# Shaping a minibinder against a LURP-one-related protein

A tryptophan in a loop marked one edge of the site on the target, a LURP-one-related family protein from Bacteroidota. The site also included other aromatic loops and a largely hydrophobic C-terminal helix.

Target sequence: MAAYKVTASGKRDFQLVADELVLGTLQYTEWFSFKAVITLADGSTFQIAPRGAWGTTIEVKAHDTVVLNFRMNWGGNILIKSRIHRKAFIFKQKSLFKNTYILQDKDGQEMLTIQPDFKWSNINHDYSLSATAEFDAFDNHALLLLTTVHCANYYMSIVTGMTVIAATA

Starting binder, 82 residues: QRRRFSDLSESERAGFYNFFKQGGTEKHDEAFDLLENGDEDAAVAIFLELAQEFMADLDNPDDDDDDDDDEDYPEVWKQFKQ

A model of the two together, with the target as the first chain:
Amino acid sequence: MAAYKVTASGKRDFQLVADELVLGTLQYTEWFSFKAVITLADGSTFQIAPRGAWGTTIEVKAHDTVVLNFRMNWGGNILIKSRIHRKAFIFKQKSLFKNTYILQDKDGQEMLTIQPDFKWSNINHDYSLSATAEFDAFDNHALLLLTTVHCANYYMSIVTGMTVIAATA
Amino acid sequence: QRRRFSDLSESERAGFYNFFKQGGTEKHDEAFDLLENGDEDAAVAIFLELAQEFMADLDNPDDDDDDDDDEDYPEVWKQFKQ
Repeated sequence: MAAYKVTASGKRDFQLVADELVLGTLQYTEWFSFKAVITLADGSTFQIAPRGAWGTTIEVKAHDTVVLNFRMNWGGNILIKSRIHRKAFIFKQKSLFKNTYILQDKDGQEMLTIQPDFKWSNINHDYSLSATAEFDAFDNHALLLLTTVHCANYYMSIVTGMTVIAATA
Repeated sequence: QRRRFSDLSESERAGFYNFFKQGGTEKHDEAFDLLENGDEDAAVAIFLELAQEFMADLDNPDDDDDDDDDEDYPEVWKQFKQ
């Protein structure tokens, strides 16, 4: 199992670190949006943007080419389709009470564990990620790591928004 | 049992704004204006409509354009269903 840290700074910036090396960043480009840029250590950049009025399908683009897309289903799980890896993954909450997320393949094999870490002075979470050897063997796995951090941010915001409205109605 | 918007934590407010501000329609603007003016009941009614529209969009997947992909998803993806 390989360990990664993601540190939130300010309101919109996340940095991915392993073995004291910065592997990349995720930066939200607007207040209260899910538009973001991933920048990897080699300088490559990827744009994350929702599609349509509600943004339920999200595209990750290198330049103008979609390399990944993802969409939340009715159950709240997020299907991630990667053109780079020619694979699909499921992002989901592992346990109702632990606030832990996993990335698994279509056969249910867990490949990545994502643990949000609360920071009392900030609205964003840090993350601890744990990856299997199979996940770490993927080309561009740093892109997948930062994409799953975005999925965790996205999931928690939607659940929170729906929960608030249900509680106030 | 009903919570008021004044009782929300900072994290809850951020999540709520992140979700509902991503929509840029006049309906979204109206709901936030009502909330800012203290008319919480009218604002909530509109936010409920917007949430229903979001749930309807989840039922209308865009995957039809990419039908050659593997669709063997675990049954567990239905866990969020009410």

All structures and binding outcomes here were predictions, with no experimental measurement behind them. Each step made substitutions in the binder and was compared with the running best.

## The binder's loops

Step 1 considered G24N+N60K+Y73M, which was predicted to improve binding. All three positions lay in loops. Binder N24 gained a backbone hydrogen bond with target A53, while K60 and M73 replaced glancing contacts with packing against target W74 and G75, respectively. None could be credited alone, and all were carried forward.

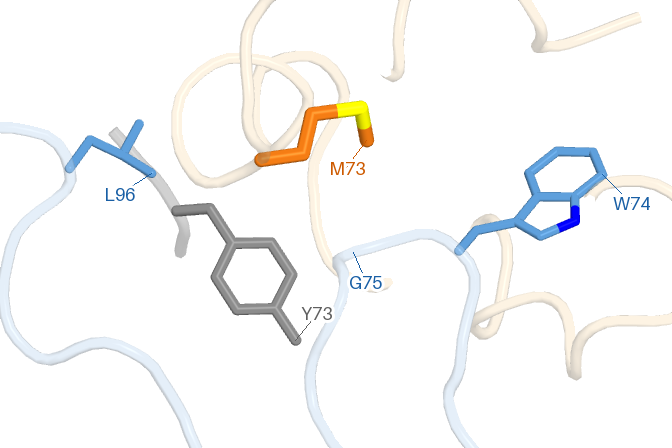
Y73M beside target W74, G75 and L96 (blue), with the old side chain (gray) overlaid on the pose of the new one (orange). Dashes in these pictures mark polar contacts in a single prediction; the description keeps to bonds found in a majority of the models.

## The helical face and its flanks

In step 2, introducing F16E+Y17I+F54W sharply lowered predicted affinity. In helix 1, binder F16 and Y17 had covered target V164 and F32; in helix 3, F54 had met target T56, I158 and M162. The variant could not be placed reliably, so no new contacts explained the loss.

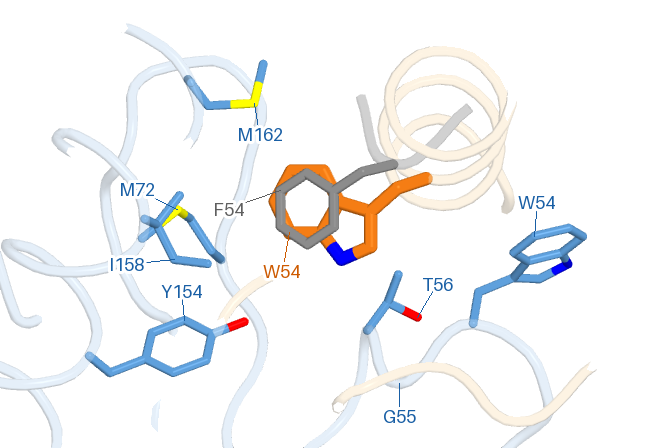
F54W among target W54, T56, I158 and M162.

Once N18L+D72F+M73K was made in step 3, the modelled binder gripped more loosely than the running best. Binder L18 still lay against target F32 and F34 but lacked asparagine's hydrogen bond to target S157, a possible cost. The pose shifted, and although loop residue F72 found new packing, K73 left target G75.

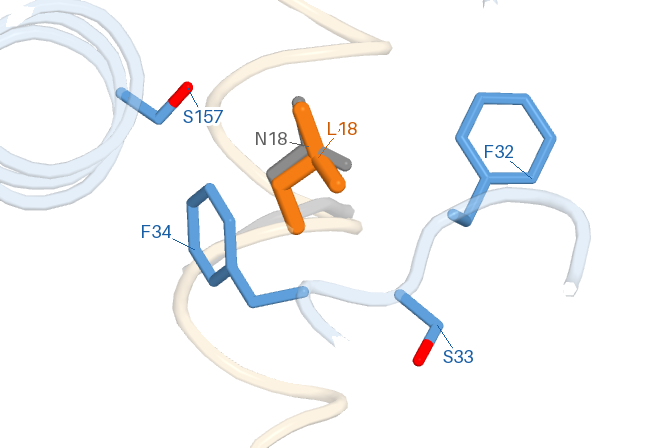
N18L beside target F32, S33, F34 and S157.

Step 4 considered R2T+F19W+V76K, which greatly worsened predicted binding. Binder R2 had held the end of the target helix, F19 had fitted against target I158, G161 and M162, and V76 in helix 4 had also touched that methionine. Extra bulk or charge may have suited this nonpolar surface poorly, but no dependable pose emerged.

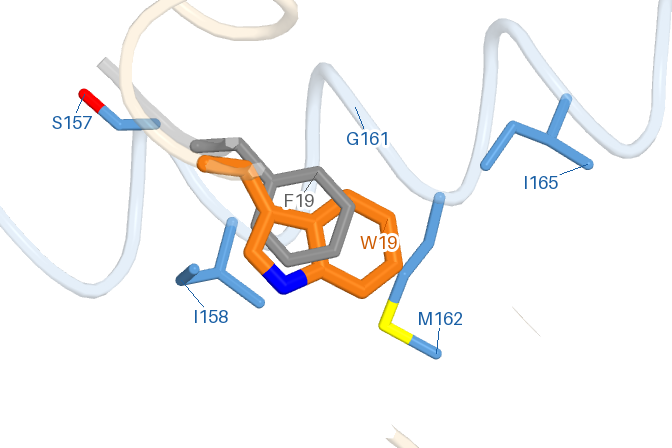
F19W near target I158, G161, M162 and I165.

In step 5, introducing R3K+S11A+W77E lowered computed affinity. Binder W77 in helix 4 had bridged the target's W74 loop and its helix at I158, V159 and M162, also hydrogen-bonding to the W74 backbone. Glutamate, smaller and charged, made no lasting contact in the shifted pose. Binder A11 lost serine's hydrogen bond to target N122, whereas K3 kept the backbone bond to target A167.

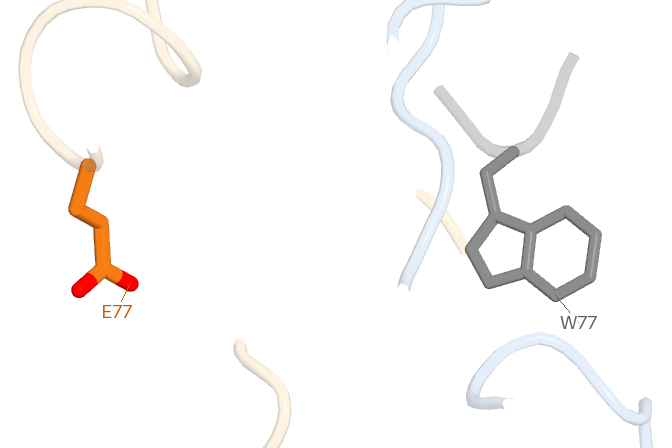
W77E, with the old binder overlaid on the new pose and no target residue close enough to draw.

Once R3L+L48Q+W77E was made in step 6, the predicted grip became far looser. The binder shifted, and its E77 formed a salt bridge with target K81, apparently a poor exchange for the tryptophan's packing. Binder Q48 in helix 3 only grazed target A169, where leucine had packed. L3 retained the bond to target A167, which required only backbone atoms.

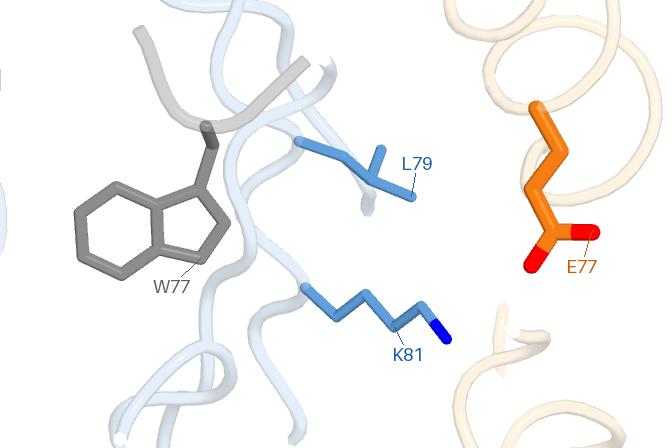
W77E near target L79 and K81, with the old binder overlaid on the new pose.

Step 7 considered N18S+N24S+F54L, which made computed binding much worse. Each side chain shrank. Binder S18 lost target F32 and S157, S24 lost the backbone bond to target A53, and L54 kept target T56 but no longer reached I158 or M162. Leucine seemed too small to span loop and helix.

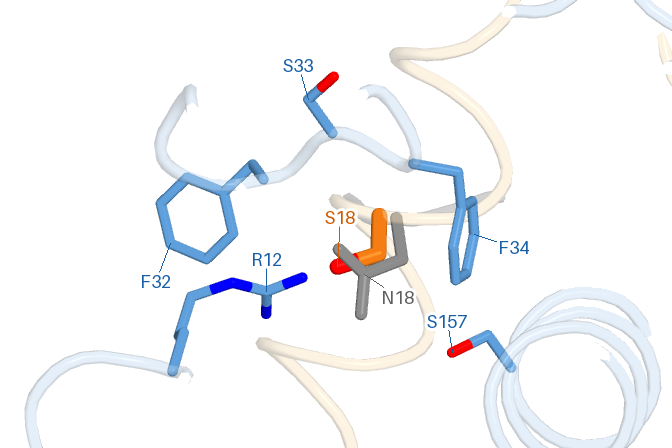
N18S beside target F32, S33, F34 and S157.

In step 8, introducing E10N+D72S+F80G greatly reduced expected affinity and shifted the pose. Binder N10 in helix 1 lacked the charge for glutamate's salt bridge with target K11. G80 gave up packing on target M162 and may also have destabilized helix 4, as glycine often does in helices. Binder position 72 had little contact to lose.

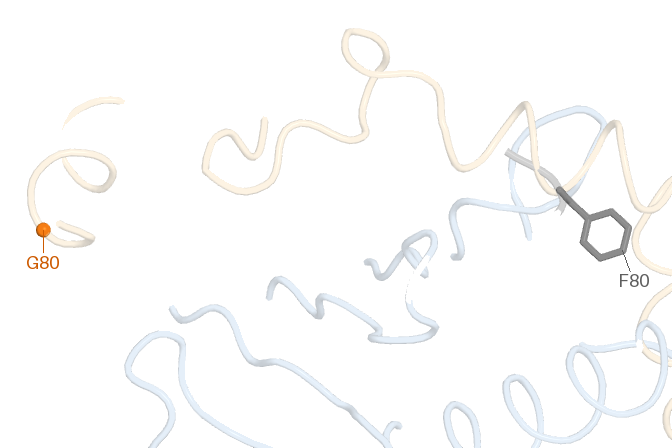
F80G, with the old binder overlaid on the new pose and no target residue within drawing range.

Once F54L+L58Q+D72N was made in step 9, the binder was predicted to hold far more loosely. Its loop residue L58 had nestled among target T56, M72, N73 and W74. Making it polar while shrinking binder F54 plausibly eroded a hydrophobic patch, though the new pose was too uncertain to tell.

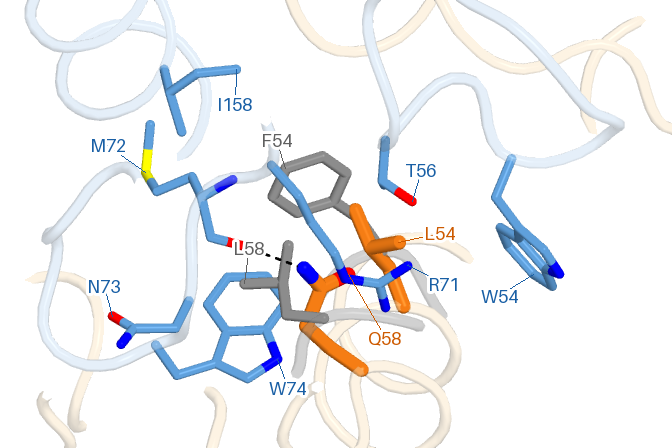
F54L+L58Q near target W54, T56, M72, W74 and I158.

Step 10 considered A14R+F19L+F54W, which improved predicted binding. In helix 1, binder A14 had hardly reached the target; the longer arginine packed against target W31 and I123 and hydrogen-bonded to N124 and the K11 backbone. Binder L19 preserved phenylalanine's contacts, while binder W54 kept the old partners and added the target's own W54. All three entered the running best. F54W had also appeared in step 2, suggesting that the loss there arose from its companions or their combination.

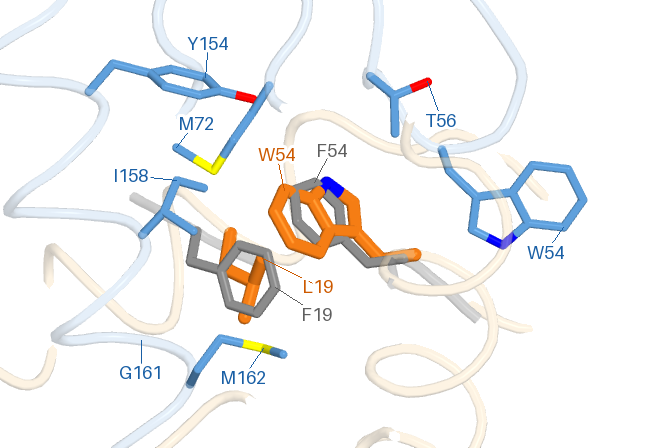
F19L+F54W against target W54, T56, I158, G161 and M162.

## Contacts around the target's aromatic loops

In step 11, introducing D62P+D70S+W77E lowered modelled affinity. Binder loop residues P62 and S70 gained contacts with target R71 and K87, but the pose shifted and E77 lost all of tryptophan's interactions. Every variant carrying W77E had fared worse, implicating the large ring without isolating it.

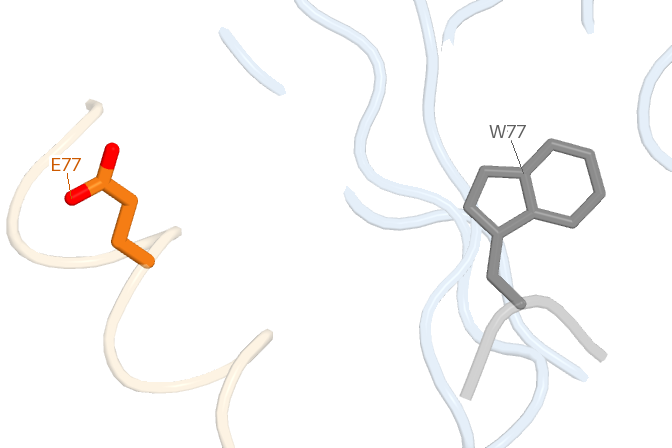
W77E, with the old binder overlaid on the new pose and no target residue near enough to show.

Once N18I+W54V+K60I was made in step 12, the computed grip weakened greatly. Binder I18 kept the aromatic packing but lost hydrogen bonds to target S33 and S157. Binder V54 touched only target W54, again suggesting a need for size there, and I60 let go of target W74.

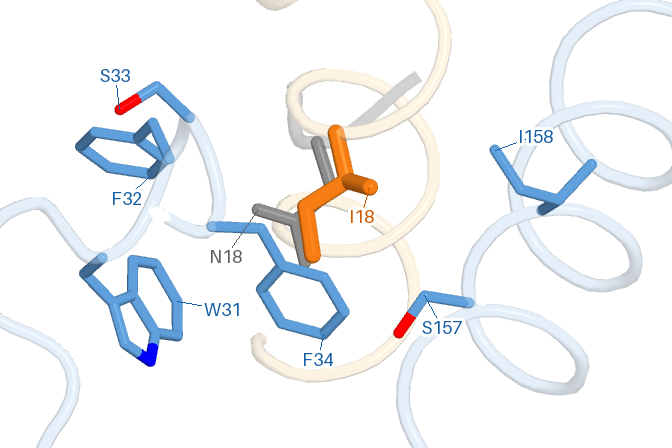
N18I beside target F32, S33, F34 and S157.

Step 13 considered L48A+K60E+F80E, which worsened expected binding. Binder F80 had covered target M162, I165 and A166, and L48 had met target I165 and A169. In the shifted pose, neither charged E80 nor short A48 maintained that nonpolar packing, a likely cost. Binder E60 traded target W74 for a backbone hydrogen bond to target R71.

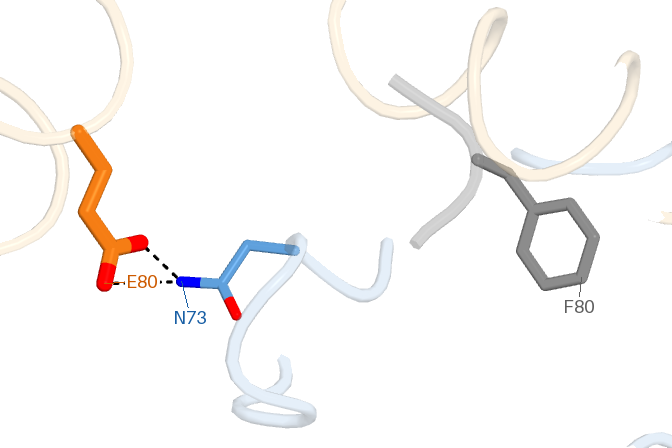
F80E near target N73, with the old binder overlaid on the new pose.

In step 14, introducing F16R+F20L+D59P cut predicted affinity steeply. Binder F16 and F20 had rested on target V164 and I165, while D59 had made a salt bridge with target R71 and a backbone hydrogen bond with target W74. Proline lacks both the charge and an amide hydrogen, but without a trustworthy pose the cause stayed uncertain.

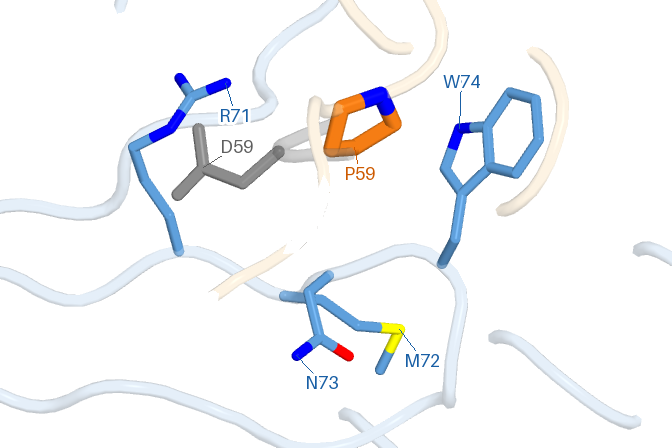
D59P overlaid on the earlier design's pose, beside target R71, M72, N73 and W74.

## The rim of the interface

Once Q1S+E10I+K81V was made in step 15, the modelled binder held more loosely. Its I10 touched target W31 but surrendered the salt bridge with target K11 and packing on I123. At the end of helix 4, binder V81 no longer reached target W74. Little changed at binder position 1.

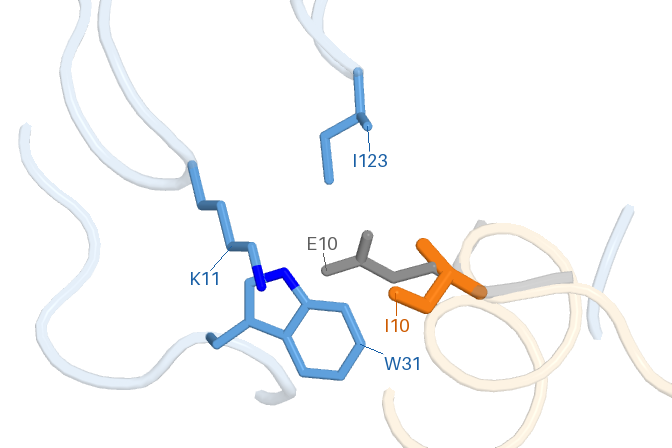
E10I among target K11, W31 and I123.

Step 16 considered E10G+N18L+V44S, which left predicted binding far worse. The pose shifted, binder G10 lost glutamate's contacts, and L18 again offered packing without hydrogen bonds. In helix 3, S44 exchanged packing on target T168 and A169 for a hydrogen bond to the T168 backbone, apparently too little compensation.

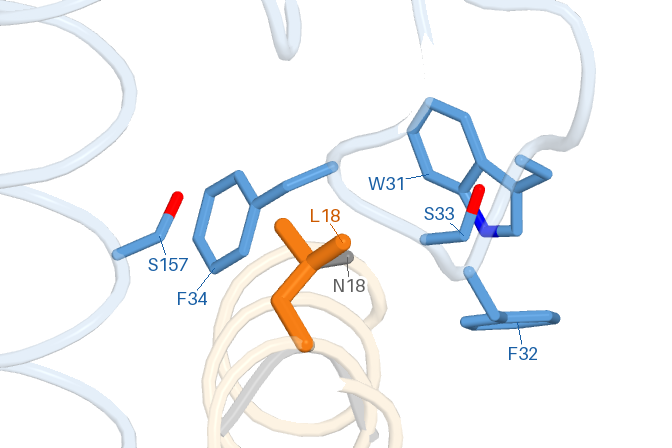
N18L among target W31, F32, S33, F34 and S157.

In step 17, introducing L8F+V44N+K81Y reduced computed affinity. Binder loop residue F8 added target T168 to its contact with V164, but polar N44 lost target A169 and Y81 lost target W74. Those losses may have outweighed the added packing.

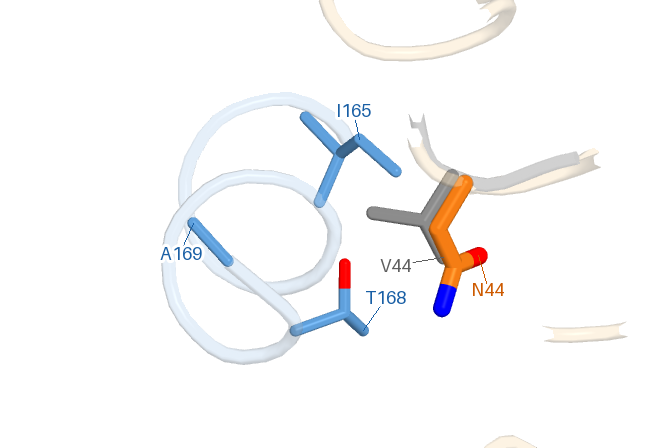
V44N near target I165, T168 and A169.

## The whole interface

The best design came from step 10. It carried A14R+F19L+G24N+F54W+N60K+Y73M and was predicted to bind far better than the start.

Final binder: QRRRFSDLSESERRGFYNLFKQGNTEKHDEAFDLLENGDEDAAVAIFLELAQEWMADLDKPDDDDDDDDDEDMPEVWKQFKQ

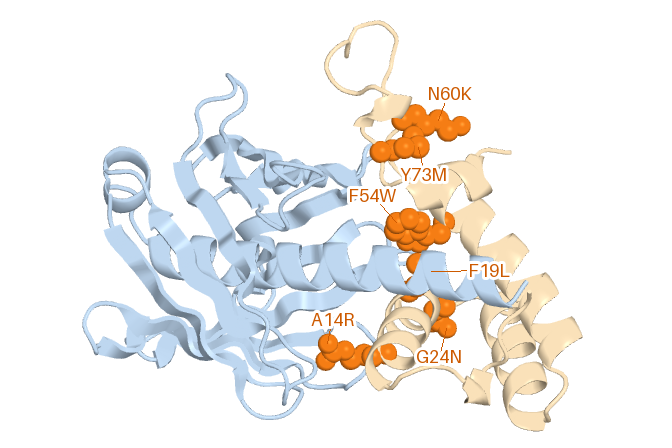
The final complex, with the target pale blue, the binder pale orange and the substituted side chains as orange spheres.

Because substitutions always came in groups, the needs of single positions remained inferences. The predictions favored large aromatics at binder positions 54 and 77, bridging the target's loops and helix, with hydrophobic F16, L19, V44, L48 and F80 along that helix and L58 against the target's W74 loop.

Around this core they favored specific polar partners on the binder: E10 for target K11, R14 for target N124, N18 for target S33 and S157, and D59 for target R71. Binder N24 lay beside target A53, and long lysines at 60 and 81 reached target W74. The predictions disfavored designs that shrank position 54, put charge at 16, 77 or 80, or exchanged the hydrogen bonds of binder N18 for packing alone.